# Mutating a minibinder against a Gillisia acyl-CoA thioester hydrolase

The starting design is a 93-residue minibinder that rests its second and third helices against an acyl-CoA thioester hydrolase from an unclassified Gillisia. The target sequence may cover only one domain of the enzyme.

Target: MKSHQTYVKVRYAETDQMGVVHHGNYAQYLEMARIDWLEELGVSYGSMEKDGIMLPVYVMSFKFLQPAHFEDTLRIETKLMELPRVKIGFEYTIYNQNEQLITTASTVLVFMDSITKRPVRCPQFLLEKLKD

Starting design: GREYDEKLLKIVRKLKEALYNNASTEVLLDLFGEFFREIFDNGGPEDNPEVIDLALEAYEIAEDSDDELSDEDIKKIGKYLDKIEDILIERLQ

In silico complex, binder last:
């Protein structure tokens, strides 16, 4: 599946007293990356939400290999796991500015109707772009 | 919590009853909706990743089916529901 790269500059607020990124902040980096991934396909995360489709994360996993520090520029490579049905899964590989591998991660999200809370299939407009 | 797990267990047992009494796929999908609504209202997906994953696998089989489930699909859905039930019973001990 096609990959996409997102660049994130580590901010002071994201780091501890030693200048190391707290592991809890990585979820936000992944969210930025998958929003960018969707926008590259011409799909607005916000427009899906306006259409009543939620995309909650129900699985998130991380392997922290090296710390990231204040002022690092992280390059996040985001890849789709497989063609989605009710679930959409992403794999992430995070490098620092020196191309050192920092973190690998994955998320699995579920397409949900925001009112009924019932799982729904991947929207047709997104599925069409993924099959191209 | 205990009340949360008891509610989920009740819904799983309704799903099993409907499945083996040849309820329509629409009835099954509605019961799955009740299950997921309980999770999102009271527990969130992260509280039960194994249970949620099993439920989604079963749900996808039912949603892919026309009005009638094949015997193979009934068996597959039943196995997922059995695993969910076992997990919930163990947690309630």
């Amino acid at each position: 599946m096609k990959s996409h790269q997102t660049y994130v500059k580590v901010r002071y607020a994201e780091t501890d007293q030693m200048g190391v990124v707290h592991h809890g902040n990585y979820a936000q980096y992944l969210e930025m990356a998958r929003i960018d991934w969707l926008e590259e396909l011409g799909v607005s995360y916000g427009s899906m939400e306006k259409d009543g489709i939620m995309l909650p994360v129900y699985v998130m996993s991380f392997k922290f290999l090296q710390p990231a520090h204040f002022e690092d520029t992280l390059r996040i490579e985001t890849k789709l796991m497989e063609l989605p049905r009710v679930k959409i899964g992403f794999e992430y590989t995070i490098y620092n500015q020196n191309e050192q591998l920092i973190t690998t991660a994955s998320t699995v999200l579920v397409f949900m109707d925001s009112i009924t809370k019932r799982p729904v299939r991947c929207p047709q407009f997104l599925l069409e772009k993924l099959k191209d | 919590g205990r009340e949360y797990d008891e509610k989920l267990l009740k819904i799983v047992r309704k799903l099993k009853e409907a499945l083996y009494n040849n309820a329509s796929t629409e009835v099954l999908l509605d019961l799955f909706g009740e299950f997921f609504r309980e999770i999102f209202d009271n527990g969130g997906p992260e509280d039960n990743p194994e249970v949620i994953d099993l439920a989604l696998e079963a749900y996808e089989i039912a949603e892919d089916s026309d009005d009638e489930l094949s015997d193979e699909d009934i068996k597959k859905i039943g196995k997922y529901l059995d695993k969910i039930e076992d997990i919930l019973i163990e947690r309630l001990q």

Every structure and binding outcome here is a computer prediction, and none has been measured.

Binder helix 2 lies along a target loop, with Phe36 against Pro119, Phe40 against Pro56, Met112 and Lys117, and Asp30 paired with Arg118. Helix 3 crosses the target's strands, where the binder's Pro45, Ile52 and Leu56 meet Tyr58. Its acidic residues Asp53, Glu57, Glu63 and Asp64 face the target's Lys87, Arg85 and Arg121.

Each variant is built on and compared with the working design, meaning the best so far. Mutations are always in the binder.

## 1. Phe36 to Val and Asp64 to Ala

With Phe36 to Val and Asp64 to Ala, predicted binding comes out about equal to the starting design's. On helix 2, the smaller valine still reaches the target's Pro119. On helix 3, alanine gives up the salt bridges to the target's Arg85 and Arg121. Meanwhile, binder Phe40 picks up target Tyr58, and binder Glu60 hydrogen bonds to the backbone of target Lys87, which may offset the loss. Neither mutation is kept.

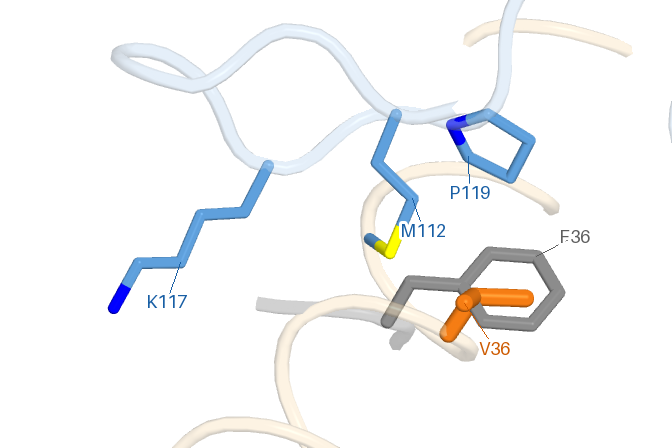
Phe36 to Val, with the old side chain in gray, the new one in orange, and target residues Met112, Lys117 and Pro119 in blue. Only one of the repeated predictions is pictured each time, with dashes for its possible hydrogen bonds; some don't hold up in repeat predictions, and the text doesn't count them.

## 2. Leu29 to Phe and Glu63 to Ile

Evaluating Leu29 to Phe with Glu63 to Ile shows that the pair neither helps nor hurts predicted binding. Position 29 on helix 2 only grazes the target's Arg118 with either side chain. On helix 3, Ile63 replaces a salt bridge to target Arg121 with packing against Val86, Val120 and Arg121, plus a backbone hydrogen bond to that arginine. This looks like an even trade of charge pairing for nonpolar contact, and the starting design stays.

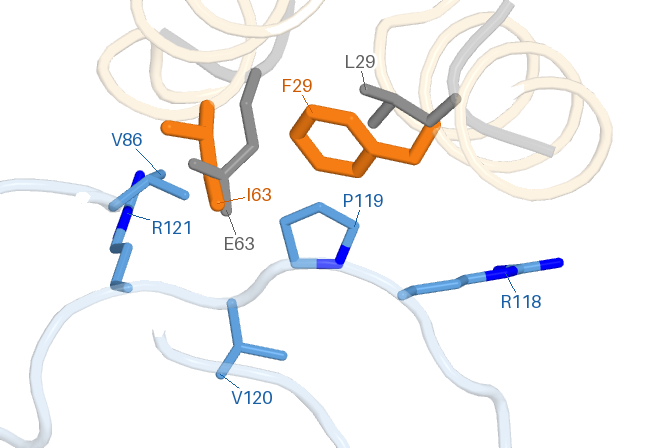
Glu63 to Ile and Leu29 to Phe, shown with target Val86, Arg118, Pro119, Val120 and Arg121.

## 3. Glu46 to Gln

The model suggests that Glu46 to Gln does not affect recognition of the target. Glu46, early in helix 3, just brushes the target's Val57 and Tyr58, and glutamine finds no lasting partner. The charge apparently contributes little here. The mutation is left behind.

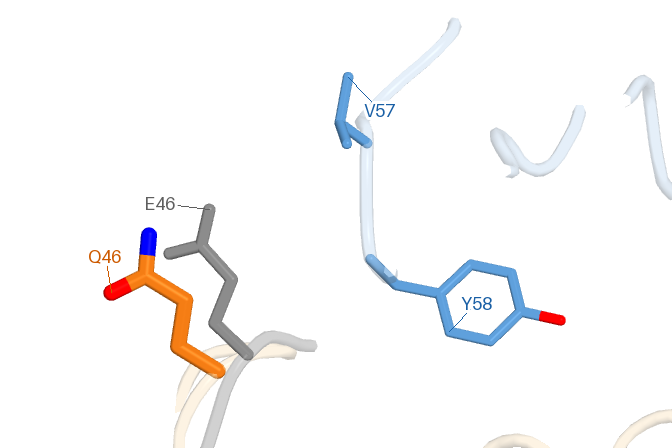
Glu46 to Gln beside target Val57 and Tyr58.

## 4. Phe36 to Gln and Glu57 to Thr

The summary for Phe36 to Gln with Glu57 to Thr is a predicted setback. The model cannot place this binder reliably, so the new contacts are unknown. A polar amide replaces the ring that lay against target Pro119, and threonine cannot reproduce the helix 3 salt bridge to target Lys87. Either could be responsible, and both are dropped.

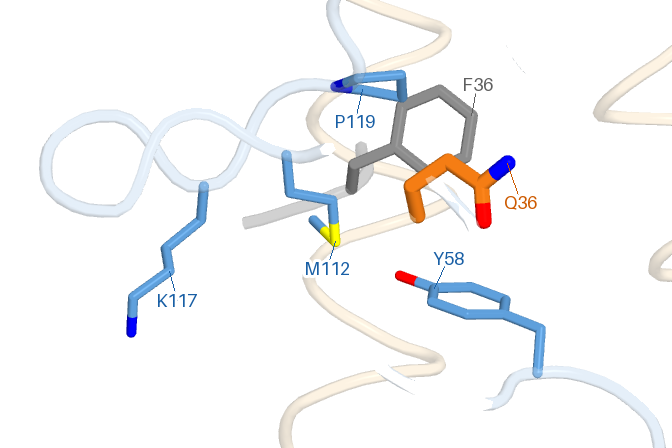
Phe36 to Gln, shown with target Tyr58, Met112, Lys117 and Pro119.

## 5. Glu46 to Leu

With Glu46 to Leu, modelled engagement with the target likely fades. The glutamate had only glancing contact with target Val57 and Tyr58, yet the leucine variant has no dependable docked position. The contacts do not explain this, and the starting design remains the working design.

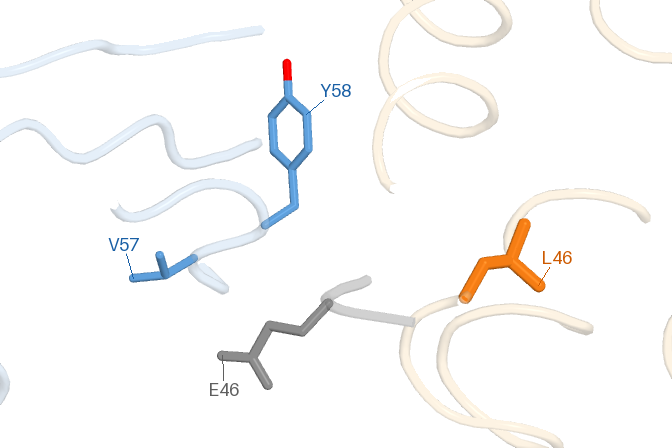
Glu46 to Leu near target Val57 and Tyr58, with the variant overlaid on the earlier design's pose.

## 6. Glu46 to Lys

With Glu46 to Lys, computed binding is about level with the working design's. Like glutamine, lysine makes no consistent target contact. Elsewhere, binder Asn42 hydrogen bonds to target Lys117 and binder Pro49 meets target Val59, without a net benefit. Even charge reversal seems tolerated at position 46, but it is not adopted.

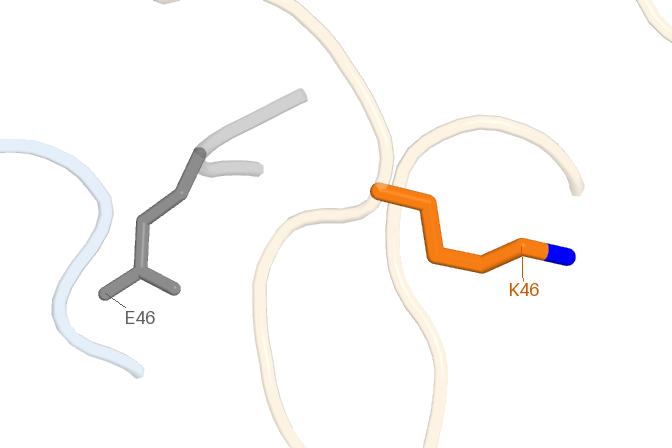
Glu46 to Lys, with the old binder overlaid on the new pose and no target residue near enough to draw.

## 7. Gly33 to Ala and Asp53 to Ser

When Gly33 to Ala and Asp53 to Ser are evaluated together, they help predicted binding. On helix 2, alanine's methyl group rests against target Arg118, which glycine hardly reached. Alanine also generally favors a helix more than glycine does.

On helix 3, Ser53 loses the aspartate's hydrogen bond to target Tyr58 and salt bridge to Lys87, and only skims Val59. That tyrosine now meets binder Phe36 and Ile39 instead of Leu56. The gain could come from either mutation or from the repacking. Both go into the working design.

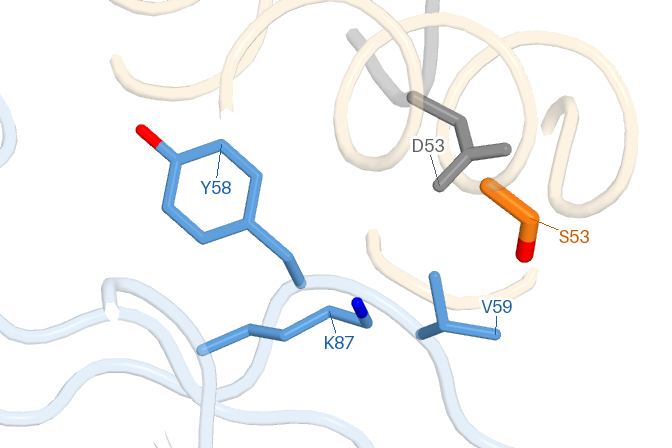
Asp53 to Ser, shown with target Tyr58, Val59 and Lys87.

## 8. Glu46 to Val and Glu63 to Tyr

Our model suggests that Glu46 to Val with Glu63 to Tyr hinders recognition, and it yields no trustworthy placement. In the working design, Glu46 is only faintly in touch with target Phe62, whereas Glu63 packs against target Val86 and Arg121 and holds the arginine by a salt bridge and a backbone hydrogen bond. Tyrosine removes that charge and adds bulk, while valine is a poor helix former. Their effects cannot be separated, and neither is retained.

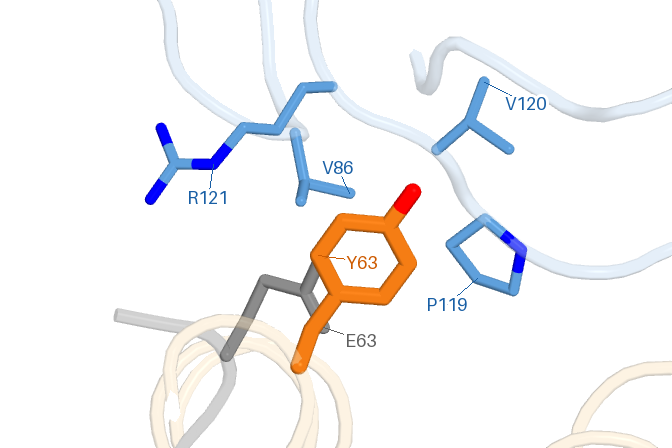
Glu63 to Tyr, shown with target Val86, Pro119, Val120 and Arg121.

## 9. Pro49 to Ser

In short, Pro49 to Ser is a predicted improvement. Proline on helix 3 lightly touches target Val59, and serine makes similarly light contact with Tyr58 and Val59. The larger changes are on helix 2, where Phe36 and Ile39 leave target Tyr58, Phe36 and Phe40 settle against target Met112, and Asp41 forms a salt bridge with target Lys117. The benefit therefore seems indirect, perhaps from a change in how the helices sit. Ser49 is carried forward.

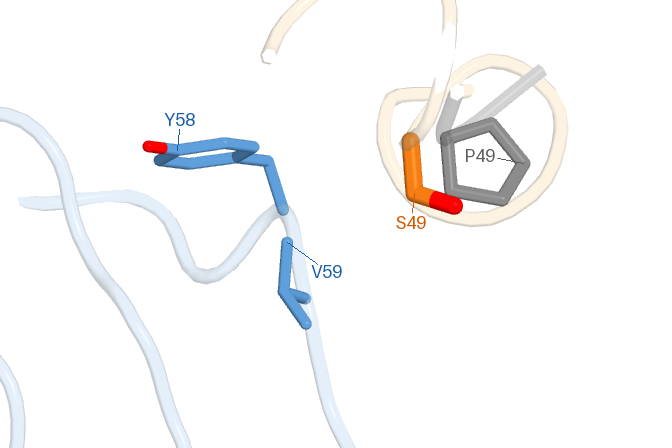
Pro49 to Ser near target Tyr58 and Val59, with the old binder overlaid on the new pose.

## 10. Glu60 to Val

The Glu60 to Val variant's predicted engagement likely fades sharply. Glu60 on helix 3 sits at the edge of contact with target Arg85, Val86 and Lys87, and with valine the model finds no convincing complex. Such weak contacts hardly explain so large a drop. Valine's branching next to the backbone may suit this helix poorly. Glu60 stays.

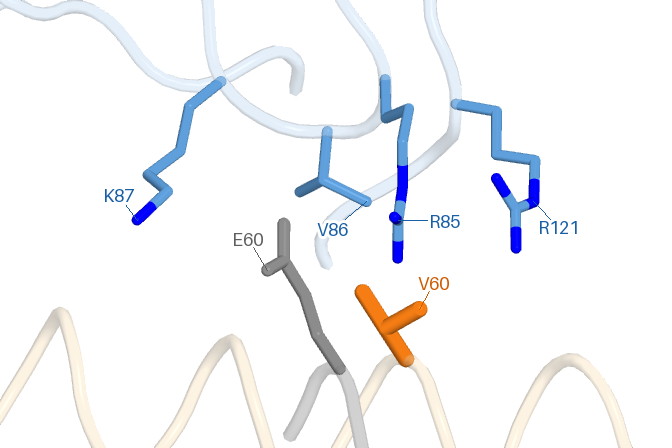
Glu60 to Val, shown with target Arg85, Val86, Lys87 and Arg121.

## 11. Ser49 to Ala

With Ser49 to Ala, predicted binding comes out weaker than for the working design. Both side chains only brush target Tyr58 and Val59. However, binder Phe36 loses target Met112 and binder Tyr59 loses a hydrogen bond to target Arg118, while Phe40 gains the target's Tyr58 and Val110. Since alanine is an excellent helix former, serine's advantage probably involves its hydroxyl, though no direct bond shows this here. Serine is retained.

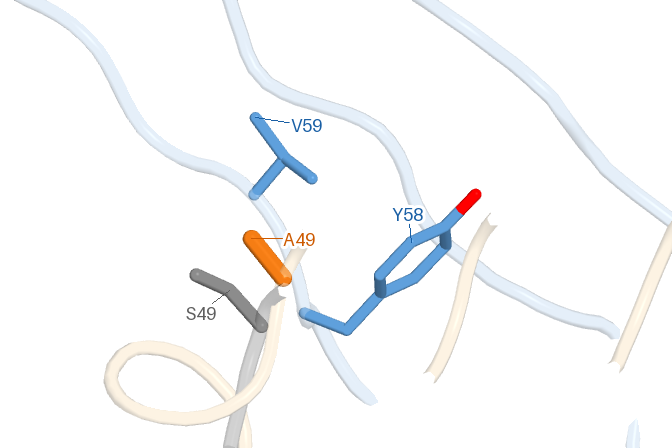
Ser49 to Ala beside target Tyr58 and Val59.

## 12. Asp41 to Leu

On evaluation, Asp41 to Leu badly hurts predicted binding. Asp41 on helix 2 forms a salt bridge with target Lys117, which leucine cannot do, and the variant cannot be docked with confidence. As this is the only mutation, it suggests that the charge pair helps hold helix 2 against the loop. The aspartate stays.

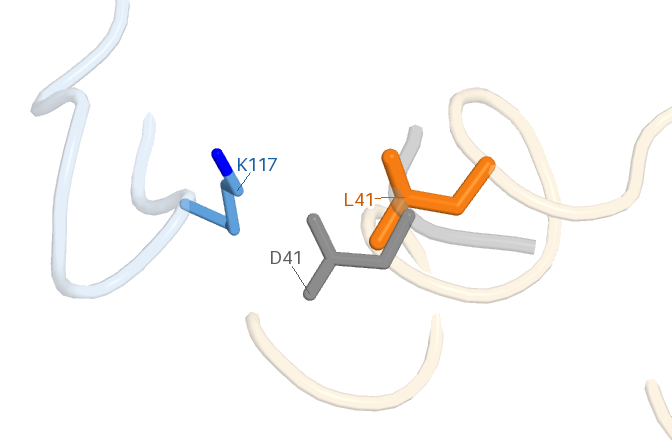
Asp41 to Leu beside target Lys117.

## 13. Glu46 to Leu

The model suggests that Glu46 to Leu enhances recognition in the current working design. Glutamate has no stable contact here, but leucine lies across the target's Val57, Tyr58, Val59 and Met60, a largely nonpolar stretch that suits it. Binder Ser49 also gains a hydrogen bond to the backbone of target Tyr58.

This same mutation was a predicted setback in variant 5. The difference is the background of Ala33, Ser49 and Ser53, which presumably lets leucine reach this surface. Leu46 joins the working design.

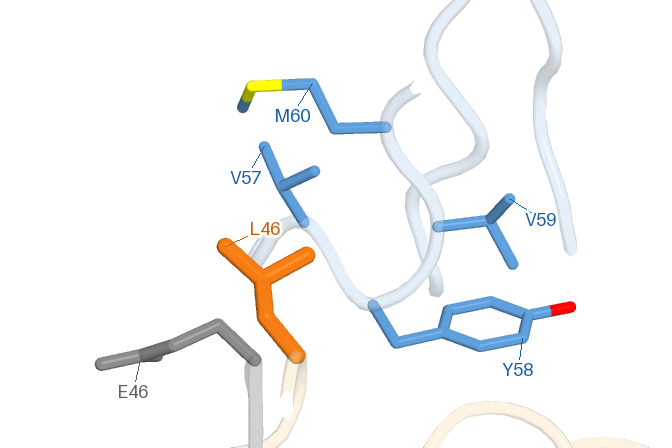
Glu46 to Leu, shown with target Val57, Tyr58, Val59 and Met60.

## 14. Arg37 to Lys and Tyr59 to Phe

Arg37 to Lys with Tyr59 to Phe amounts to a predicted improvement. On helix 2, the hydrogen bond from position 37 moves from the backbone of target Thr116 to that of Ile115. Lys37 still packs against target Lys117, despite bringing like charges close.

On helix 3, Phe59 lacks the hydroxyl that bonded to the backbone of target Pro119, but its ring contacts both Pro119 and Arg118. Binder Leu29 now reaches that arginine too. Closer packing around the loop may outweigh the lost bond, although neither mutation is tested alone. Both are kept.

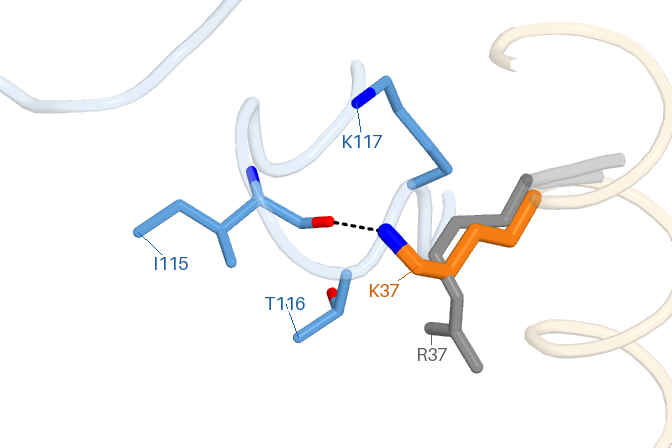
Arg37 to Lys, shown with target Ile115, Thr116 and Lys117.

## 15. Phe40 to Glu and Glu60 to Met

With Phe40 to Glu and Glu60 to Met, modelled engagement likely falls away steeply, and no reliable arrangement emerges. Phe40 had nestled among target Pro56, Met112 and Lys117, while Glu60 lay against target Val86. Putting a carboxylate into Phe40's mostly nonpolar site is the more obvious suspect, but the methionine may contribute. Both are discarded.

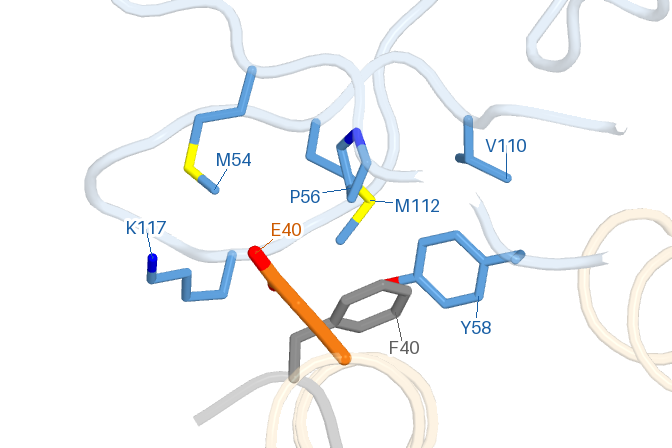
Phe40 to Glu, shown with target Met54, Pro56, Tyr58, Val110, Met112 and Lys117.

## 16. Phe36 to Trp

With Phe36 to Trp, computed binding comes out far weaker. Phenylalanine fits against target Met112, Lys117 and Pro119, whereas tryptophan meets Arg118 and Pro119 and the binder shifts. Binder Lys37 loses its bond to target Ile115, and Leu29 leaves target Arg118. Fresh contacts from binder Leu46 and Phe59 do not compensate. The larger ring probably does not fit the original seat, so Phe36 remains.

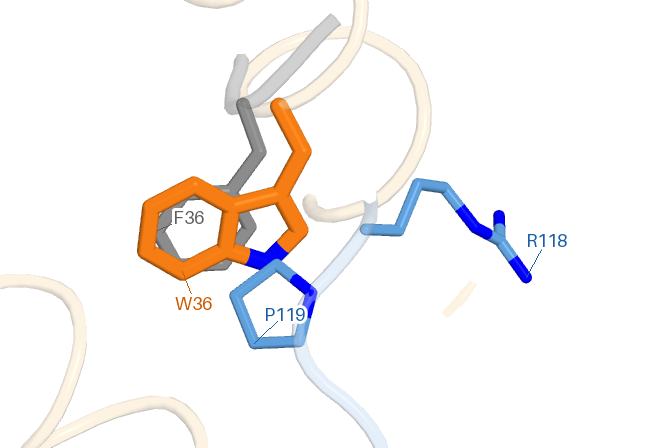
Phe36 to Trp near target Arg118 and Pro119, with the old binder overlaid on the new pose.

## 17. Ile52 to Val and Glu57 to Lys

Assessed together, Ile52 to Val and Glu57 to Lys hurt predicted binding. Both lie on helix 3. Val52 still touches target Tyr58, with a shorter side chain. Lys57 loses the salt bridge to target Lys87 and finds no replacement. The charge reversal is a plausible cause, though reduced packing may also matter. The working design is unchanged.

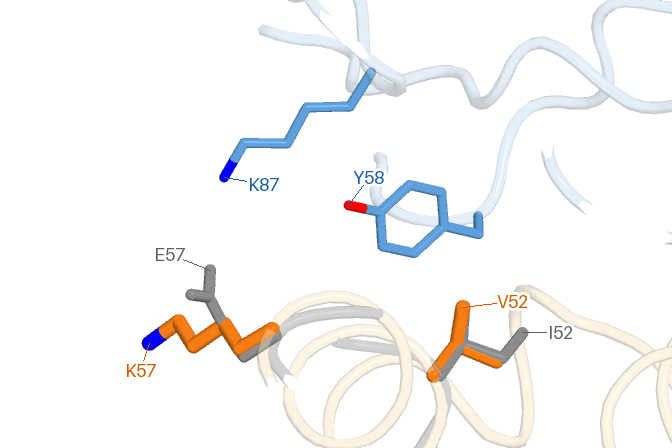
Ile52 to Val and Glu57 to Lys, shown with target Tyr58 and Lys87.

## 18. Glu60 to Leu

Our model suggests that Glu60 to Leu leaves recognition about the same. Leucine packs against target Val86 as glutamate did, although binder Asp64 loses its salt bridge to target Arg121. Position 60 thus seems not to need a charge. The contrast with valine could reflect leucine's greater reach and helix preference, or the changed background. The mutation is not kept.

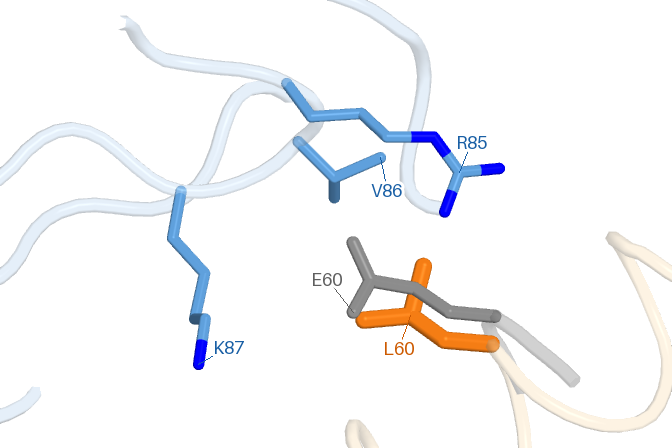
Glu60 to Leu, shown with target Arg85, Val86 and Lys87.

## The best design

The best design is variant 14, which carries Gly33 to Ala, Arg37 to Lys, Glu46 to Leu, Pro49 to Ser, Asp53 to Ser and Tyr59 to Phe. Its predicted binding is far better than the starting design's, and its interface is modelled with confidence.

Final design: GREYDEKLLKIVRKLKEALYNNASTEVLLDLFAEFFKEIFDNGGPLDNSEVISLALEAFEIAEDSDDELSDEDIKKIGKYLDKIEDILIERLQ

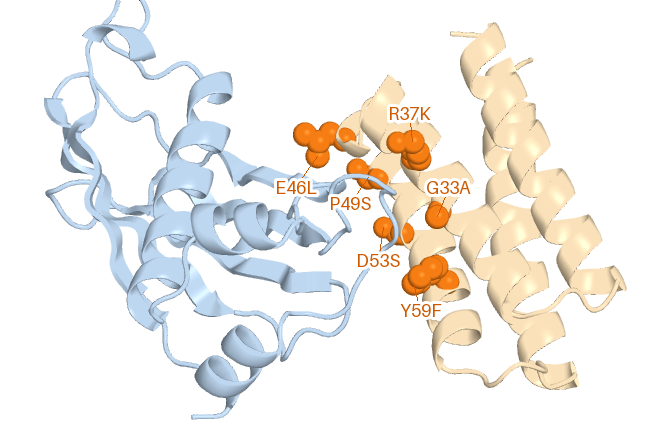
The whole final complex, with the target in pale blue, the binder in pale orange, and side chains that differ from the start as orange spheres.

## What this target wants from a binder

The predictions favor well-fitted nonpolar side chains on two target surfaces. Around the target's Pro56 and its Met112 to Pro119 loop, the binder uses phenylalanines at 36, 40 and 59, with Leu29 and a small Ala33 against target Arg118. Along target Val57 to Met60, it uses Leu46, with Pro45, Ile52 and Leu56 around target Tyr58. Leu46 pays off only in a suitable background, and serine is preferred over proline or alanine at binder position 49.

Around this core, the model favors acids facing the target's basic residues. The clearest case is binder Asp41 with target Lys117, and the evidence for Glu57 with target Lys87 comes only from paired mutations. Binder Lys37 adds a hydrogen bond to the target backbone, while the acids at 60, 63 and 64 appear more replaceable.

The predictions argue against tryptophan at binder position 36, leucine at 41 and valine at 60. With less certainty, they also discourage polar or charged replacements for Phe36 and Phe40, and a positive charge at 57.